Q: The target is a Rieske (2Fe-2S) protein from Alicyclobacillus, possibly just one domain of it.

Target sequence: MPCWVECLAFDHVQSQGLCAVCVDGRDIVLAAVGDQVFALDNRCSHADCALSEGMMDGYAILCPCHGSEFDLRTGEVLNPPAKRPVATYRTKVEDGRVWVQSDRAGHEEGTA

Starting minibinder: MAWVRALSRSEARRLYRAVEERIMEKRAIIRRYNGSEEYLSEEFWREFRELFRIYYFLKKLLA

In silico complex, binder last:
Amino acid sequence: MPCWVECLAFDHVQSQGLCAVCVDGRDIVLAAVGDQVFALDNRCSHADCALSEGMMDGYAILCPCHGSEFDLRTGEVLNPPAKRPVATYRTKVEDGRVWVQSDRAGHEEGTA
Amino acid sequence: MAWVRALSRSEARRLYRAVEERIMEKRAIIRRYNGSEEYLSEEFWREFRELFRIYYFLKKLLA
């Protein structure tokens, strides 16, 4: 059974845009776009850089080190130098809190 | 950055937007050269990362 882990208040993630959280020992970035929230590995697949210190443009997240871009919804590379996607995780908002599924979507499905 | 602490909220927001614009300009260059690290100078990458340090600081300050 996948486990849901309670993280941050949704309002907090909305106000920050990007937040780093630790979920089951994994460094994860939470990203808010309007009323939607996304969760991805916080480590850029090109270099060991925190995506949470980057910038969003719509559904694109821009890595602060070399400008690799990833799609918040799928983790796919939108712009190099990154060559591999970052993992994504299922999220939900319940009782004003963001929850992240500790078992990656790729564990059973490949993509979220 | 010590001088940022003296800024008004509106001045900080103006600087935040200006830094954003500069990041977007460098983003366009990176895209033009397909992310090639070898083509773009070490100075370019240092400036890119410096803009993000300022951006992140201002984002936290304005939050």

A: All the structures and changes in binding discussed here are computed, not measured.

Q: The first mutant of the binder is E20R/R27E/E37T. E20 lies against the target's M55, and E37 hydrogen-bonds to its H66. R27 rests on the target's L62 and forms salt bridges with D57 and E69. Is this predicted to be a better binder than the start?

A: No, a poorer one, so the starting design stays. R20 forms a salt bridge with the target's D57 and hydrogen-bonds to the M56 backbone, while T37 touches H66 without the hydrogen bond. E27 hydrogen-bonds to the target's N79, but loses both salt bridges and puts a negative charge beside E69. That repulsion is a plausible cause, though the mutations are not tested separately.

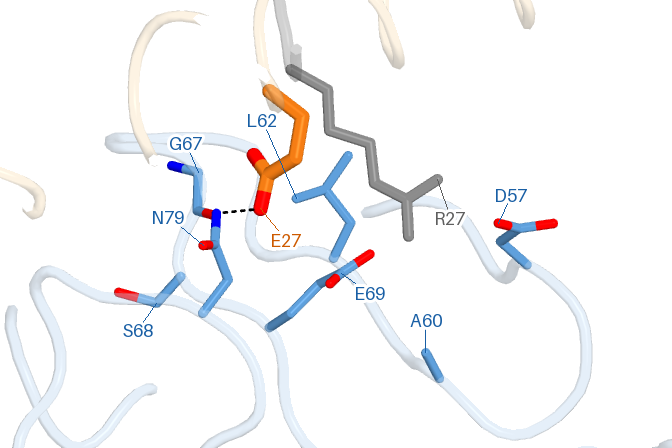
R27E near the target's D57, L62, E69 and N79, with the old side chain in gray, the new one in orange and target residues in blue. In every panel, a dashed line is a polar contact in that particular model; the text follows the consensus of the predictions, so the two can differ.

Q: The binder's K59, in helix 3, only grazes the target's Q16, L18 and S52. Does K59I strengthen or weaken the complex?

A: It is predicted to weaken it greatly, and is dropped. The mutant cannot be placed reliably on the target, so there are no new contacts to interpret. A short, branched hydrocarbon may be ill suited to a spot that favors a long side chain with a polar tip.

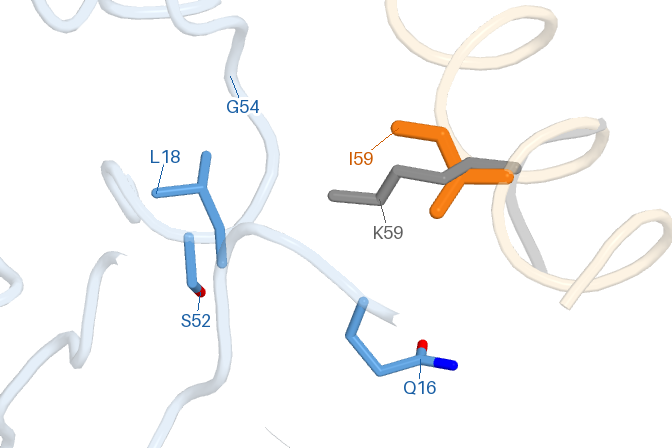
K59I laid onto the earlier design's pose, with the target's Q16, L18, S52 and G54.

Q: How does K59R, replacing that same loosely engaged lysine, compare with the start in affinity?

A: It outperforms it in the prediction and becomes the best design so far. R59 lies against the target's Q16, with hydrogen bonds involving the backbone at Q16, S52 and G54. Arginine keeps the positive charge, and its broad guanidinium group can probably bridge backbone carbonyls that lysine's single amino group cannot reach together.

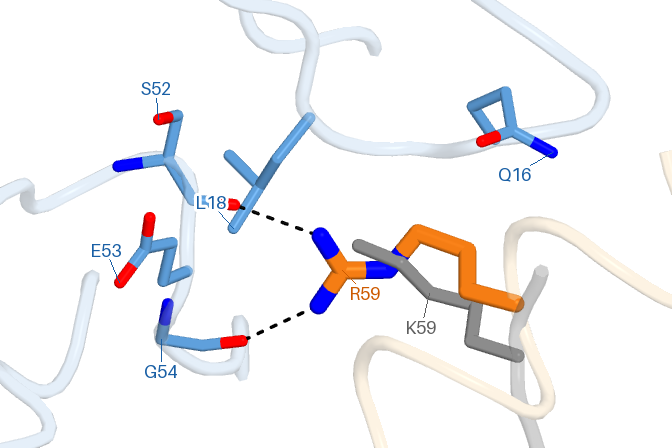
K59R with the target's Q16, L18, S52, E53 and G54.

Q: The binder's Y56 leans on the target's E53. Gain, loss or no change from Y56S?

A: No real change is predicted, so the best design so far keeps its tyrosine. S56 hydrogen-bonds to E53, and the binder's K60 gains a salt bridge to the same glutamate. The binder's A63 now meets the target's Q16, while R59 no longer lies against it. The new polar contacts may simply offset the loss of the ring.

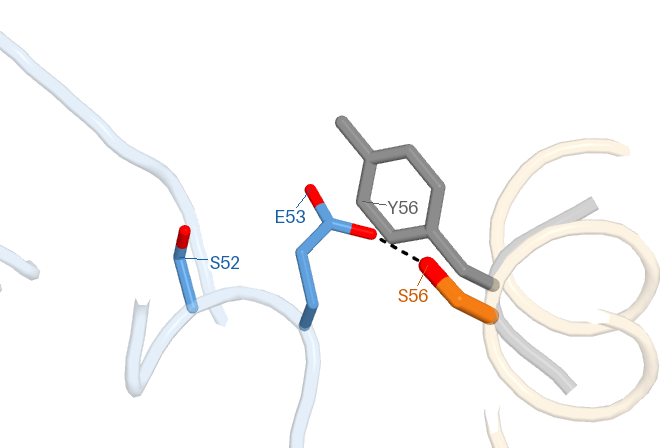
Y56S with the target's S52 and E53.

Q: Next is W45F/F52M/Y56S. The binder's W45 touches the target's H66, F52 covers G54, M55, L62 and P64, and Y56 rests on E53. Is this mutant expected to bind worse?

A: No, better, and all three mutations join K59R in the best design so far. F45 still touches H66, M52 covers the same patch as the phenylalanine, and S56 hydrogen-bonds to E53. The binder's F48 now reaches the target's L62 and its N34 reaches P80, although M24 and E37 lose some contact.

Smaller side chains, including a flexible methionine, may let helix 3 settle more closely. Y56S alone made little predicted difference, which points to the other mutations or to the combination, but neither can be credited individually.

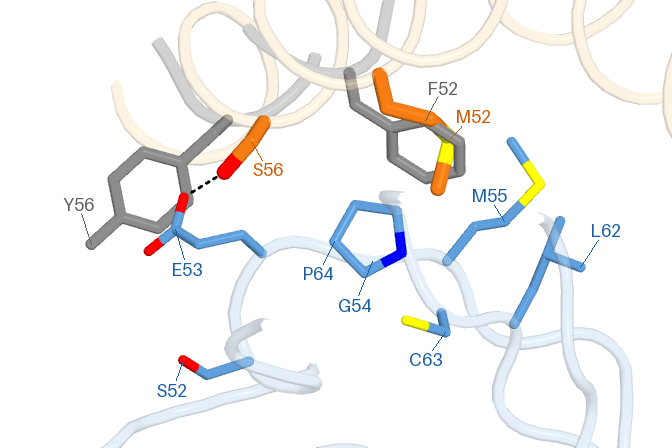
F52M and Y56S with the target's E53, G54, M55, L62 and P64.

Q: In that design, F45 touches the target's H66, S56 hydrogen-bonds to E53, and R59 bonds to the backbone of Q16, L18 and S52. Is F45H/S56Y/R59V predicted to be a better binder?

A: No, a far poorer one, and it is discarded. No dependable binding arrangement emerges. Valine cannot make arginine's side-chain hydrogen bonds, and it resembles the isoleucine tried earlier, so R59V is the main suspect. The other mutations could also contribute.

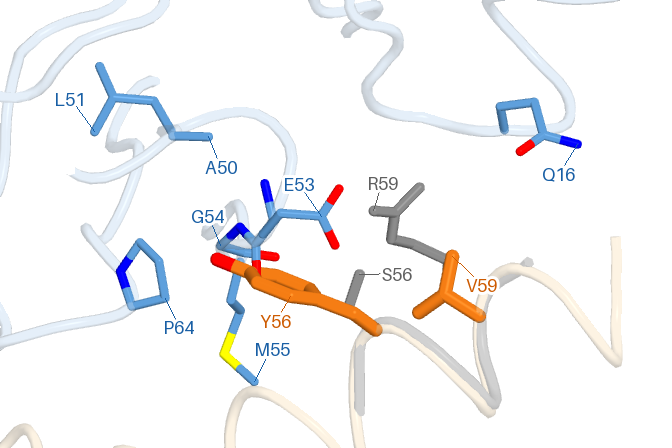
S56Y and R59V laid onto the earlier design's pose, with target residues including Q16, E53, G54 and M55.

Q: The binder's A12, in helix 2, has no lasting contact with the target. Does A12Q strengthen or weaken the complex?

A: It strengthens it in the prediction, and Q12 is carried into the best design so far. The glutamine makes no lasting contact either, so the interface does not explain the result. An effect on the binder's own helix is possible, but that is a guess.

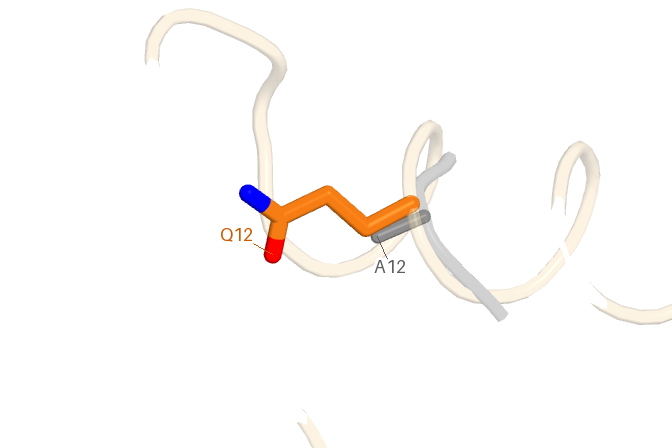
A12Q, with no target residue close enough to be drawn.

Q: The binder's I23 sits against the target's M55. How does I23L compare in affinity with the best design so far?

A: The two match closely in the prediction, and I23 stays. L23 still meets M55, though the binder's F48 loses its contact with the target's L62. This spot seems to accept a hydrophobic side chain without being particular about its branching.

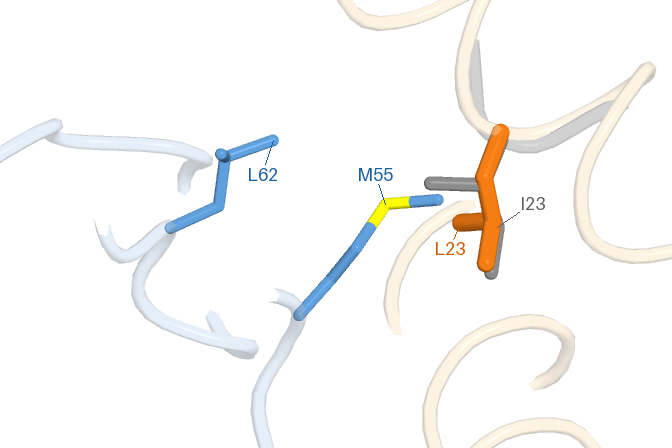
I23L with the target's M55 and L62.

Q: The binder's M52 covers the target's G54, M55, L62 and P64. Gain, loss or no change from M52I?

A: A predicted loss, so methionine stays. I52 keeps G54, M55 and P64 but no longer touches L62. Both methionine and the original phenylalanine extend that far, which suggests that this position needs reach as well as hydrophobicity. Isoleucine is shorter and carries its bulk near the backbone.

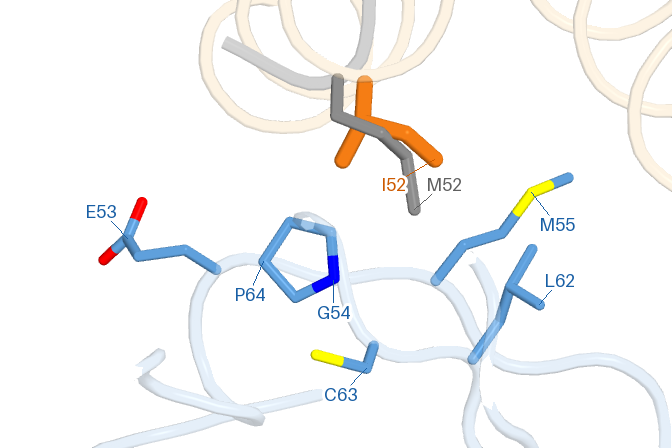
M52I with the target's G54, M55, L62 and P64.

Q: Back at the binder's I23, which contacts the target's M55, is I23V expected to bind worse?

A: No, about equally, and it is not adopted. V23 keeps the M55 contact, and the binder's I30 picks up one with the target's G67. With isoleucine, leucine and valine all faring alike, exact size appears to matter little here.

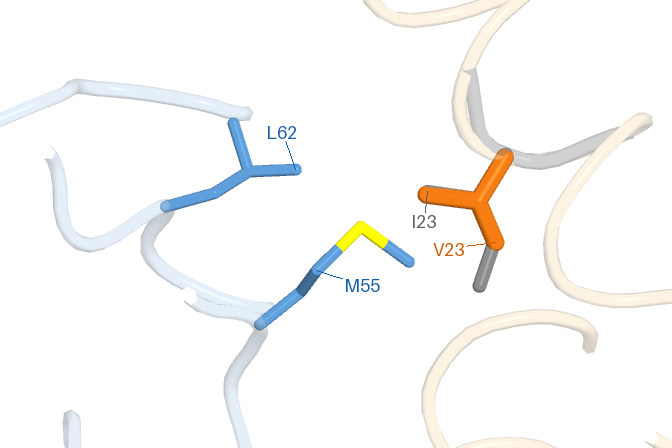
I23V with the target's M55 and L62.

Q: The binder's E20 also lies against the target's M55. Is E20L predicted to be a better binder than the best design so far?

A: No, they are on par, and E20 remains. Leucine might seem a natural partner for methionine, but L20 only skims M55. It probably buries too little surface to help.

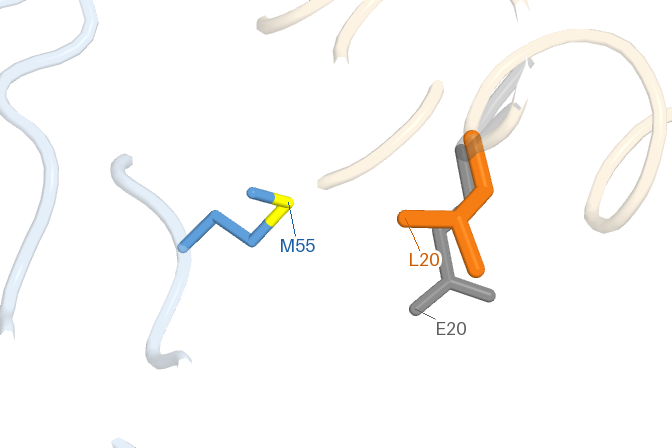
E20L with the target's M55.

Q: Now R27N/F48S/R49M. The binder's R27 touches the target's L62 and pairs with D57 and E69. F48 spreads over L62, P64, C65 and G67, and R49 touches C65. Does this mutant strengthen or weaken the complex?

A: It is predicted to weaken it greatly, and none of it is kept. N27 touches L62 and hydrogen-bonds to E69, but the salt bridges are gone. S48 retains only a faint contact with P64, while M49 still meets C65. Losing both the charge pairing and the aromatic cover probably explains the drop, though their shares cannot be separated.

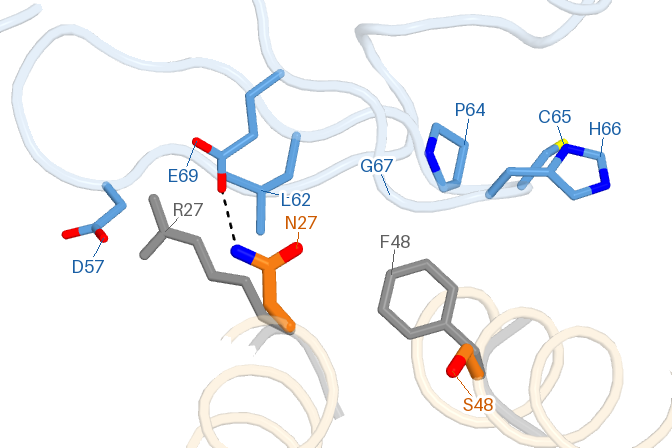
R27N and F48S with the target's D57, L62, P64, C65, G67 and E69.

Q: The binder's I30 is only marginally in contact with the target's H66, G67, N79 and P80. F48 covers L62, P64, C65 and G67, and R59 bonds to the backbone of Q16, L18 and S52. How does I30Y/F48W/R59Q compare in affinity with the best design so far?

A: It falls short in the prediction and is set aside. Y30 rests on the target's P80 and P81. W48 keeps the phenylalanine's contacts and adds hydrogen bonds to the backbone of C63 and P64. Q59, however, only brushes S15 and Q16.

Losing arginine's hydrogen bonds may outweigh the additions, which would fit the other results at position 59. Whether Y30 or W48 would help alone is unknown.

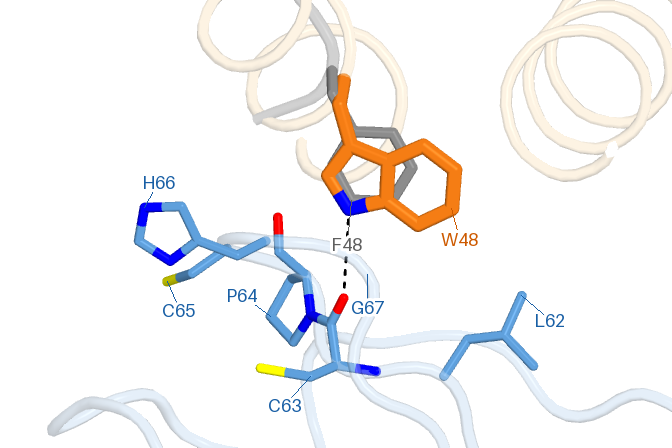
F48W with the target's L62, C63, P64, C65, H66 and G67.

Q: Gain, loss or no change from E20A, at the binder glutamate beside the target's M55?

A: No appreciable change is predicted, and E20 is retained. A20 hardly reaches M55. Since removing most of the side chain costs so little, that contact is probably a minor one.

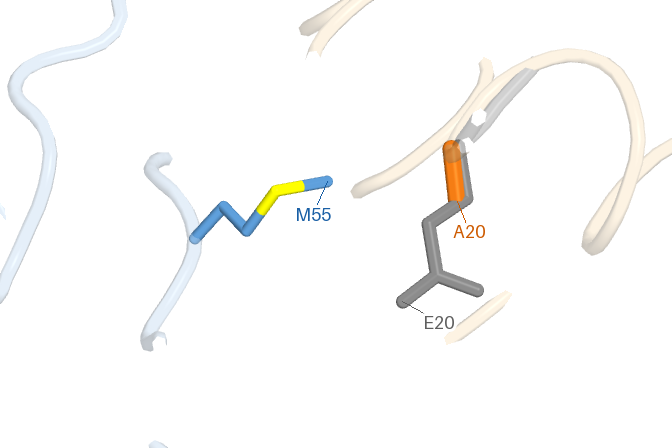
E20A with the target's M55.

Q: A63, at the binder's C-terminus, touches the target's Q16. Is A63T expected to bind worse?

A: No, about equally, so A63 stays. T63 hydrogen-bonds to Q16, but a bond at a chain end is likely to be mobile and to compete with water, leaving little net benefit.

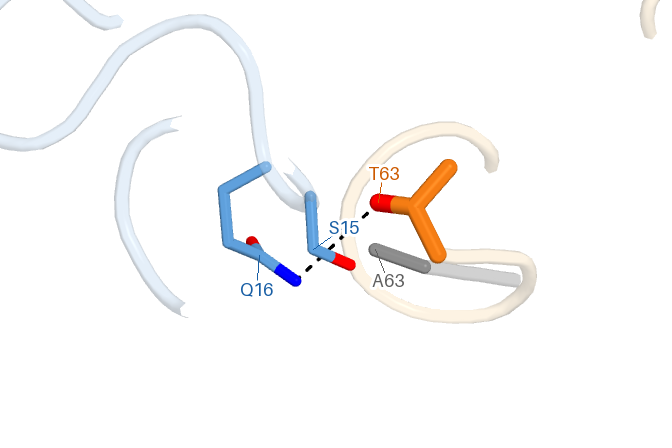
A63T with the target's S15 and Q16.

Q: Is E20D, which shortens the binder's acidic side chain next to the target's M55, predicted to be a better binder?

A: No, they are on par, and the glutamate stays. D20 makes only glancing contact with M55. Leucine, alanine and aspartate all behave much like glutamate here, suggesting that neither the charge nor the contact matters much.

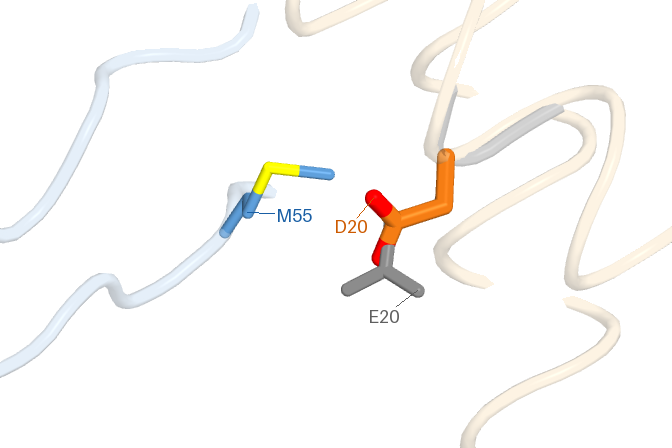
E20D with the target's M55.

Q: Which design is best overall?

A: The one carrying A12Q/W45F/F52M/Y56S/K59R. It is predicted to bind far better than the start, and its interface is modelled with confidence.

Final sequence: MAWVRALSRSEQRRLYRAVEERIMEKRAIIRRYNGSEEYLSEEFFREFRELMRIYSFLRKLLA

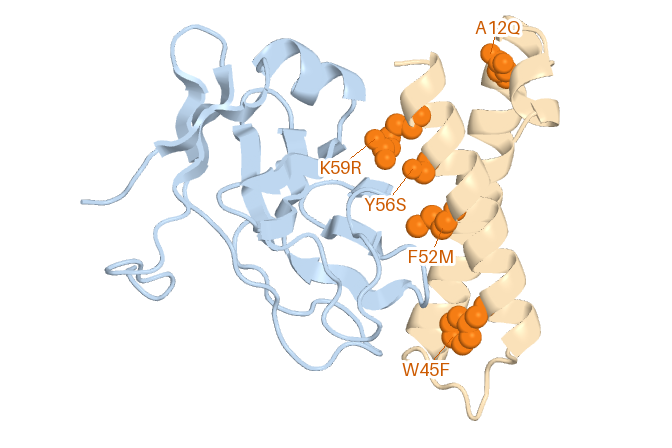
The final complex, with the target in pale blue, the binder in pale orange and side chains that differ from the start as orange spheres.

Q: What does this target want from a binder?

A: The predictions favor arginine at binder position 59, bonding to the target's backbone around Q16, L18 and S52. They also favor a hydrophobic side chain at 52 long enough to span G54, M55, L62 and P64, with methionine in the best design. An aromatic ring at 48 over P64 and C65, and arginine at 27 facing D57 and E69, look important too, though that evidence comes only from combined mutations.

Around this core, the best design has the binder's F45 against the target's H66, S56 and K60 engaging E53, and R31 paired with E69. Its Q12 is favored for reasons the contacts do not reveal. Position 23 accepts isoleucine, leucine or valine, while 20 and 63 tolerate the single mutations tried.

The predictions argue against short, branched hydrophobic residues at 59 and isoleucine at 52. Less directly, they argue against a small side chain at 48 and against giving up the positive charge at 27, which faces an acidic part of the target.